Substitutions in a nanobody against an Acetobacter deaminase

The target was 2-iminobutanoate/2-iminopropanoate deaminase from Acetobacter.

Target sequence: MAHTRLRPFNTKDTYPEQELDNDLCQAVITQNTIYLRGQVPQDLDTRENVGVGDPAAQAEKVMDNIELLLSEADAKLTDICKVTVYLTDIRYREATYRVLGRRMKGVFPVFTGLVVVALARPEWLIEVDVIAERE

Starting nanobody, numbered sequentially along the chain: QVQLVESGGGLVQAGGSLRLSCAASGFTGRITRMAWYRQAPGKEREWVAAIYIRAGIPRYADSVKGRFTISRDNAKNTVYLQMNSLKPEDTAVYYCNVAYFPNRNEHEEYWGQGTQVTVSA

A model of the two together, with the target as the first chain:
């Protein structure tokens, strides 16, 4: 297989309460293209939720996760090409976007933002997908 | 050919300090993360601290924040864990872990053999 998979897991082990049996990972690298799993405001190592009720704090945690995963994939924030943001309420948009804009100053990603009915957990107010291209 | 060698463990009284070292050798590709984990008897191995190399960002488990500091010597491919204000619950075998690309298309993790830390009351 030509693809590298970072931080593989099965949902039965990581999220046993969901009663699902899915093999997933935090990132897939094809040659130079990096696909991140949609990042939520949950710590990558401890699984603790961060910034409950606070979209700006959640956006900070999500951007921390993205930066750490890109670093693990030997990439950086300036390698980001596409960003898709999922919000559970339009009222979270400006607070979220201020954080993302600051963290990605000078990156110039293509950007899509959507409001959705729900994410996988009610405490997650945002989720962010990233596709990056490393040199 | 790749080796991780931990050192600096030992017996220390509560409130004391230790500095762990992990020397990485034989790595010809790109190291992207260096980390410390620990395992106490009868417990699962747990993450303690990490440094993400390209980002230059250190991270810590909540149980050690403010007491432990991870740092790196780029010239020697050595990572350190400065452990201050040690508590008996810090007693464990401490393992070094490295995330590594031997080439662009392969990603591997390596573990050291561990070094014992014992904190007496």
């Amino acid at each position: 297989m030509a693809h590298t998979r970072l931080r593989p897991f099965n949902t039965k082990d990581t999220y046993p309460e969901q009663e699902l049996d899915n093999d997933l990972c935090q990132a897939v690298i094809t040659q130079n293209t990096i696909y991140l799993r949609g990042q939520v405001p949950q710590d990558l190592d401890t699984r603790e939720n961060v910034g409950v009720g606070d979209p700006a704090a959640q956006a900070e945690k999500v951007m921390d996760n993205i930066e750490l995963l890109l670093s693990e994939a030997d990439a950086k924030l300036t390698d980001i090409c596409k960003v898709t943001v999922y919000l559970t309420d339009i009222r979270y948009r400006e607070a979220t976007y201020r954080v993302l804009g600051r963290r990605m100053k000078g990156v110039f990603p293509v950007f899509t933002g959507l409001v959705v009915v729900a994410l996988a957990r009610p405490e997650w107010l945002i989720e962010v997908d990233v596709i990056a291209e490393r040199e | 050919q790749v080796q991780l060698v931990e050192s600096g463990g030992g017996l220390v009284q509560a409130g004391g300090s230790l500095r762990l070292s992990c020397a990485a050798s034989g790595f010809t590709g790109r190291i992207t993360r260096m980390a410390w984990y620990r395992q106490a008897p009868g417990k699962e191995r747990e993450w303690v601290a990490a440094i993400y190399i390209r980002a230059g960002i250190p991270r810590y488990a909540d149980s050690v924040k403010g007491r432990f500091t991870i740092s790196r010597d780029n010239a020697k491919n050595t990572v350190y864990l400065q452990m201050n204000s040690l508590k008996p619950e810090d007693t464990a075998v401490y393992y070094c872990n490295v995330a590594y690309f031997p080439n662009r298309n392969e990603h591997e993790e390596y573990w050291g053999q561990g070094t014992q830390v014992t904190v007496s009351a």

All structures and outcomes here were predicted rather than measured, and real binding may differ.

The first variant, R59K+F101L, was more likely to bind than the starting design, by the model, and became the incumbent. In CDR2, Lys59 kept the arginine's salt bridges to target Asp43 and Asp45, still lying against Leu68 and near the like-charged Lys61. In CDR3, Leu101 retained the phenylalanine's contact with target Ala73 but no longer reached Ile29. Neither side chain gained a partner, so their contacts did not explain the improvement.

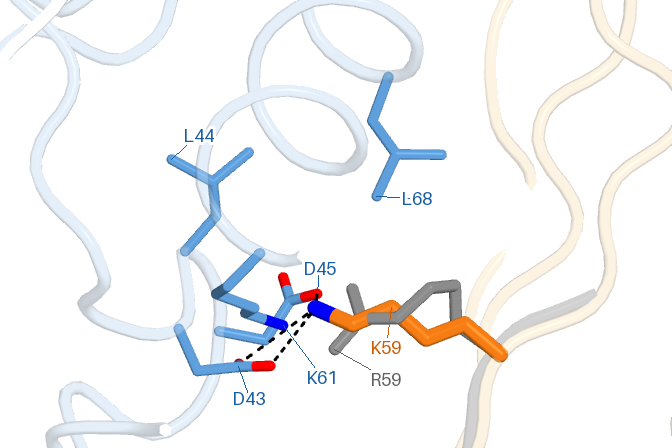
R59K near target Asp43, Asp45 and Lys61, with the old side chain gray, the new one orange and target residues blue. Only one of the repeated predictions is pictured each time, with dashes for its possible hydrogen bonds; some don't hold up in repeat predictions, and the text doesn't count them.

R33T+A55R was expected to hurt badly. Arg33 in CDR1 had formed a salt bridge with target Glu72, and the backbone of Ala55 in CDR2 had hydrogen-bonded to target Ser71. The model could not place this variant reliably. Threonine cannot supply the positive charge, and arginine may have been too bulky at 55.

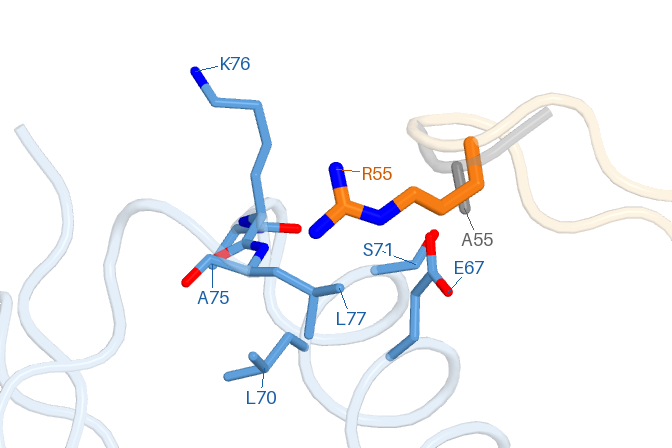
A55R laid onto the incumbent's pose, near target Glu67, Ser71 and Lys76.

With R54K+I57L, both in CDR2, the nanobody was less likely to bind, by the model. Lys54 preserved the salt bridge to target Asp74 but lost the arginine's hydrogen bond to that residue's backbone. Leu57 still touched target Glu67 but gave up the isoleucine's contact with Leu68. Even these conservative substitutions altered reach and shape, and either loss could have mattered.

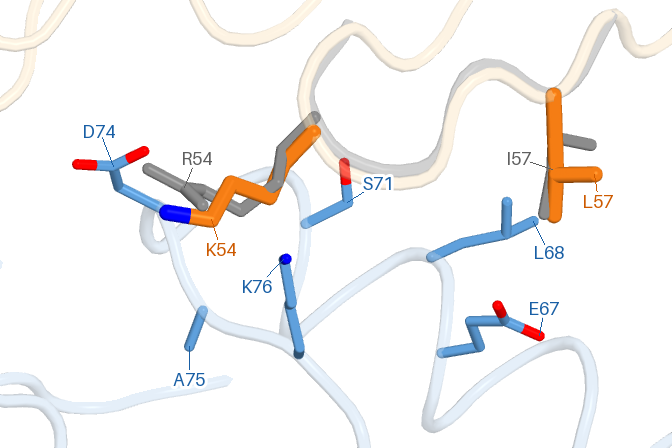
R54K and I57L beside target Glu67, Leu68 and Asp74.

R54Q+A55K made binding much less likely in the model, which found no dependable pose. Neutral glutamine could not reproduce Arg54's salt bridge to target Asp74. Lysine at 55 put a long, charged side chain where a small one had sat by target Ser71. The positive charge apparently could not just move one position along.

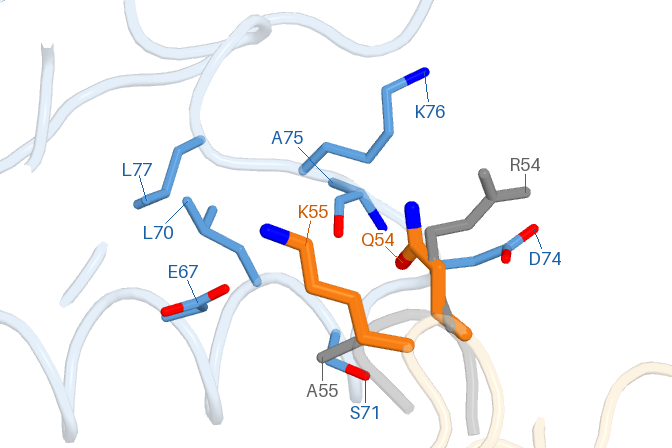
R54Q and A55K overlaid on the incumbent's pose, near target Ser71, Asp74 and Lys76.

T32L+R104N was also expected to do substantial harm. Thr32 in CDR1 had hydrogen-bonded to the backbone of target Glu72, while Arg104 in CDR3 had bonded to target Asn32 and Arg134. The variant's placement was uncertain, but leucine lacks threonine's hydroxyl and asparagine lacks arginine's reach.

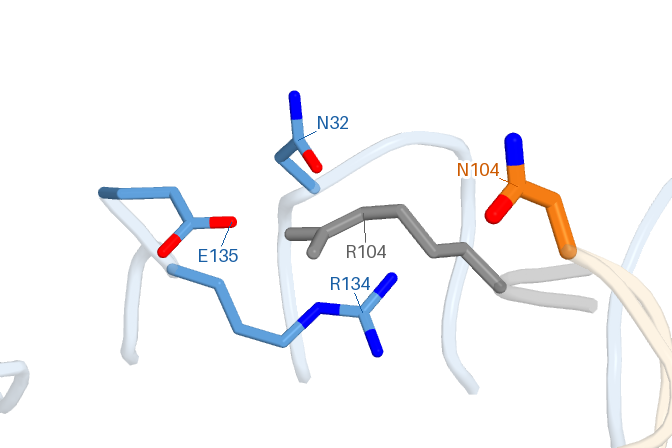
R104N superimposed on the incumbent's pose, with target Asn32, Arg134 and Glu135.

By the model, Y52I+L101F was far less likely to bind, and it had no convincing pose. Tyr52 in CDR2 had hydrogen-bonded to target Arg7 and Asp45 while resting against Leu68 and Glu72. Isoleucine offers neither its ring nor its hydroxyl. The other substitution restored the original phenylalanine at the position facing target Ala73.

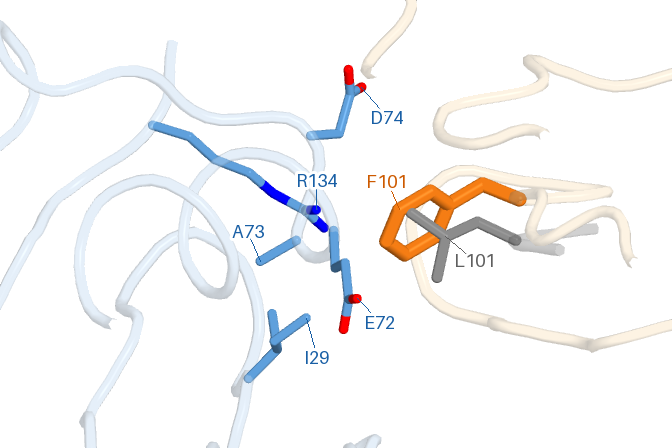
L101F with target Ile29, Glu72 and Ala73.

L101F alone was expected to help, and this variant became the incumbent. The larger ring recovered the contact with target Ile29 and kept Ala73, probably covering this hydrophobic patch better than leucine. That pointed to Y52I as the damaging substitution in the preceding pair. The incumbent now differed from the start only by R59K, so lysine at 59 was itself a predicted gain.

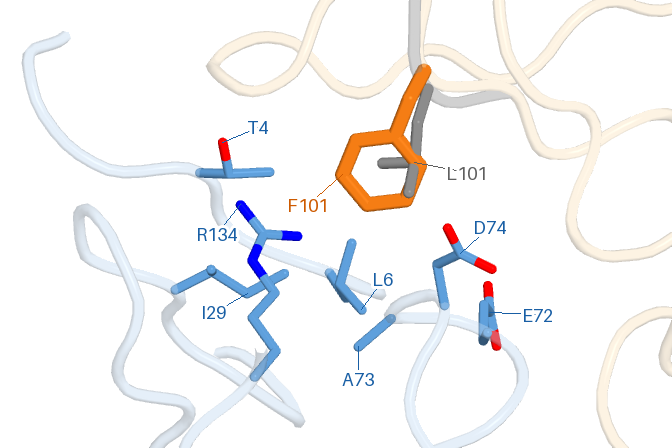
L101F among target Leu6, Ile29 and Ala73.

R30S+K59R left the nanobody much less likely to bind, by the model. In CDR1, Ser30 replaced a salt bridge to target Asp74 with a hydrogen bond. Arg59 had the same partners as lysine, but binder Trp47 lost contact with target Thr46, and binder Ile57 with target Glu67. Removing a charge pair plausibly added to the cost of undoing R59K.

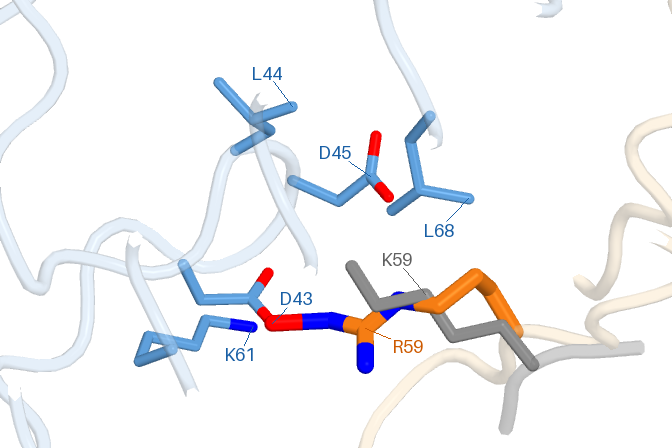
K59R near target Asp43, Asp45, Lys61 and Leu68.

For T32H+R54N, the expected harm was large, and the model settled on no trustworthy arrangement. Binder Thr32 and Arg54 had both touched target Asp74, with Thr32 also bonding to the Glu72 backbone. Histidine may have crowded this spot, while short, neutral asparagine could not maintain the salt bridge.

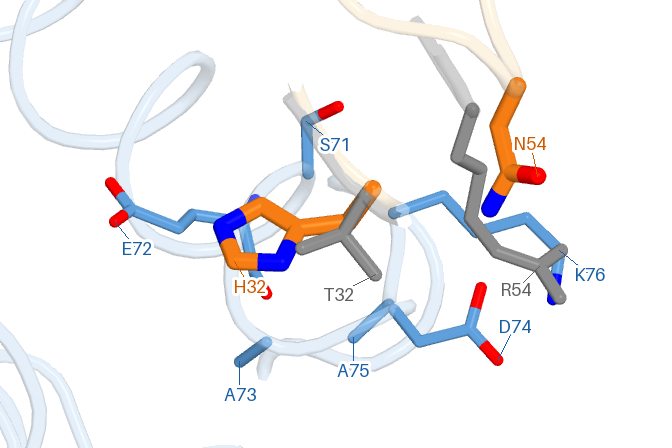
R54N and T32H laid onto the incumbent's pose, around target Ser71, Glu72 and Asp74.

T32R+Y52L+I57W+F101K was far less likely to bind, by the model, and could not be positioned reliably. It enlarged the residues facing target Glu72 and Leu68, at 32 and 57 respectively, and removed Tyr52's hydrogen bond to target Arg7. It also put a charge where Phe101 had covered target Ile29 and Ala73. Any of these might have disrupted the fit.

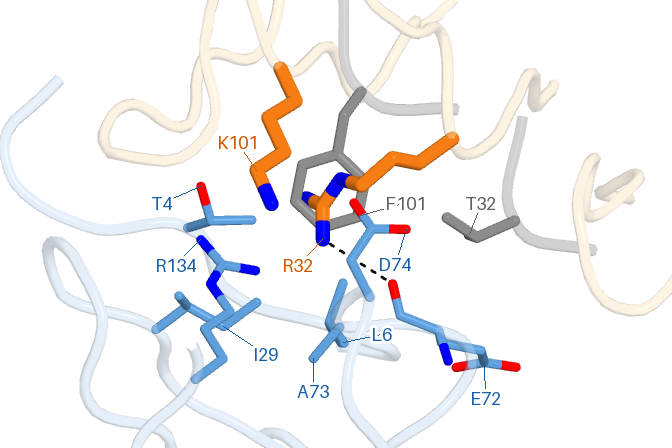
T32R and F101K near target Ile29, Glu72, Ala73 and Asp74.

P58L+F101M+E106S+H107Y was expected to help and took over as the incumbent. In CDR3, Tyr107 kept the histidine's packing against target Thr4 and Leu6 and added a hydrogen bond to Glu72. Met101 touched target Ala73 but not Ile29. Position 58 in CDR2 made no consistent contact with either side chain, and position 106 only grazed target Thr4 before and after. Binder Glu109 also no longer lay close to the like-charged target Glu72. The new hydrogen bond was a plausible source of the gain, though no substitution was tested alone.

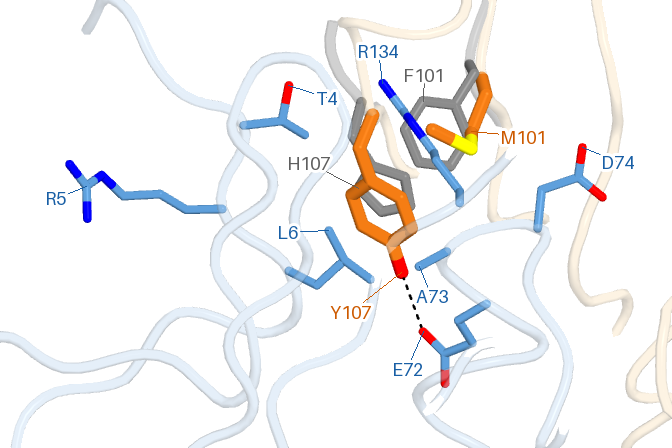
F101M and H107Y with target Thr4, Leu6, Glu72 and Ala73.

The model rated R33H+N105S+S106Y+Y107W much less likely to bind and left its pose unresolved. It replaced two partners of target Glu72, the salt-bridging Arg33 and the hydrogen-bonding Tyr107. Histidine is mostly neutral and tryptophan has no hydroxyl, so both interactions were probably compromised. Changing 105 and 106 may also have disturbed the bond from Asn105's backbone to target Thr4.

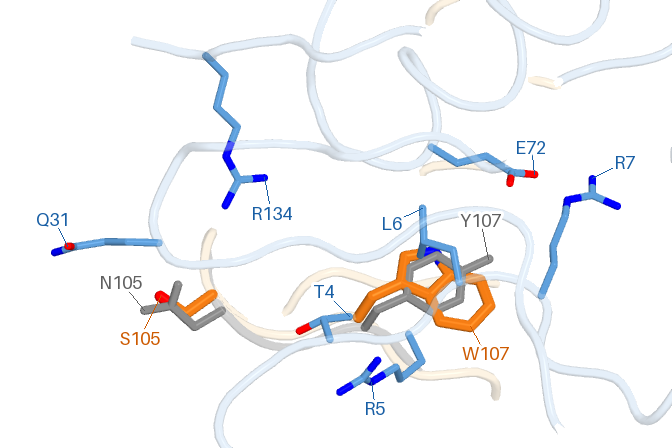
Y107W and N105S near target Thr4, Leu6 and Glu72.

Y52T+I57R+R104K+S106N was expected to hurt severely, and no credible pose emerged. Threonine was probably too short to bridge target Arg7 and Asp45 as Tyr52 had, and arginine brought charge to Ile57's site against target Glu67 and Leu68. Lys104 kept the charge but had fewer hydrogen-bond donors for target Asn32 and the Glu135 backbone. Position 106 had contributed little contact.

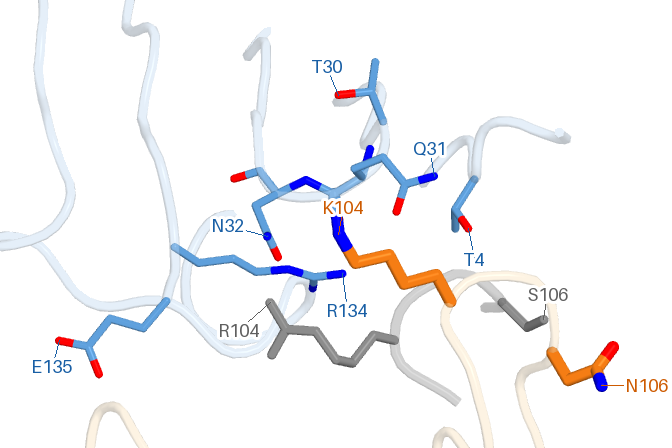
R104K and S106N with target Thr4, Asn32, Arg134 and Glu135.

Y52H+K59R+S106F+Y107I made binding far less likely, by the model. His52 kept only the contact with target Leu68, losing the hydrogen bonds to Arg7 and Asp45. Arg59 retained its salt bridges but now approached the positive target Arg7. Phe106 gained a backbone bond to target Thr4, and Ile107 extended its packing to target Ile29 and Ala73 but lost the bond to Glu72. The added contacts apparently could not offset the polar losses and charge repulsion.

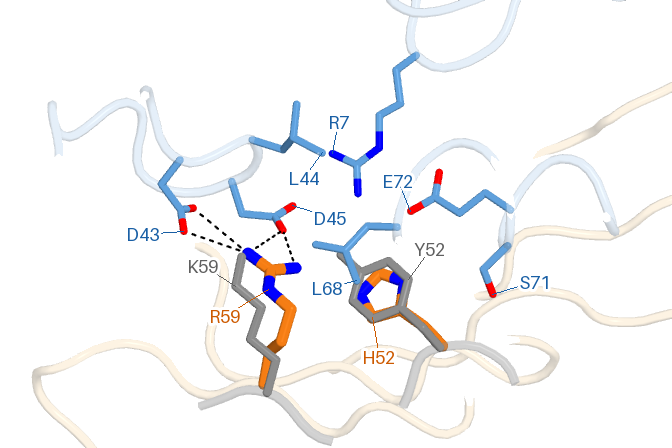
K59R and Y52H among target Arg7, Asp43, Asp45 and Leu68.

R33W+Y107L was expected to hurt greatly, and the model gave it no reliable placement. Arg33 and Tyr107 had offered target Glu72 a salt bridge and a hydrogen bond. Two largely hydrophobic replacements probably left that carboxylate poorly satisfied.

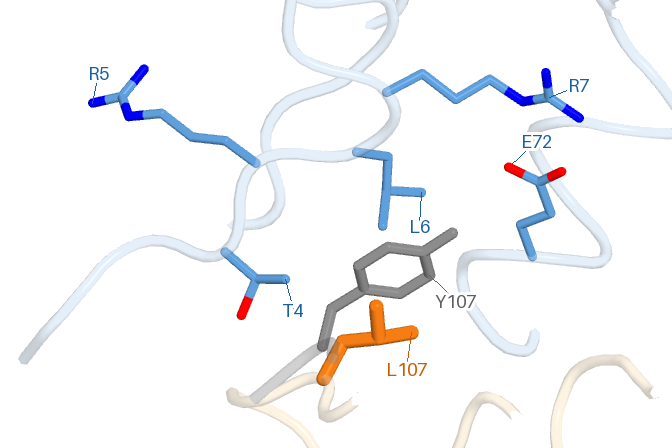
Y107L near target Thr4, Leu6 and Glu72.

The best design overall carried P58L+R59K+F101M+E106S+H107Y. By the model, it was far more likely to bind than the starting nanobody, and its interface was predicted with confidence.

Best sequence: QVQLVESGGGLVQAGGSLRLSCAASGFTGRITRMAWYRQAPGKEREWVAAIYIRAGILKYADSVKGRFTISRDNAKNTVYLQMNSLKPEDTAVYYCNVAYMPNRNSYEEYWGQGTQVTVSA

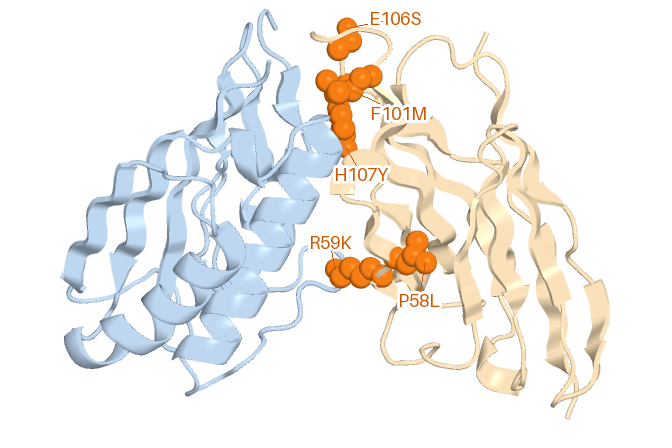
The whole final complex, with the target pale blue, the binder pale orange and side chains that differ from the start as orange spheres.

The predictions favor a binder that supplies polar partners to the target's acidic residues. Target Glu72 was met by a positive Arg33, a small hydrogen-bonding Thr32 and the hydroxyl of Tyr107, whose ring lay against target Thr4 and Leu6. Target Asp74 paired with binder Arg30 and Arg54. Facing target Asp43 and Asp45, lysine was preferred to arginine at 59. Tyr52 combined hydrogen bonds to target Arg7 and Asp45 with packing on Leu68, and every variant replacing it fared much worse.

Around these positions, the model favored hydrophobic residues at 57, against target Leu68, and at 101, against target Ala73. Isoleucine served at 57, while at 101 phenylalanine beat leucine and methionine was accommodated. The best design also kept a small Ala55 by target Ser71 and a long hydrogen-bond donor, Arg104, by target Asn32. The predictions argue against removing the arginines that face acids, adding bulk at 32 or 55, or trading either tyrosine's hydroxyl for hydrophobic contact. Most substitutions were tested in groups, so these preferences remain inferences.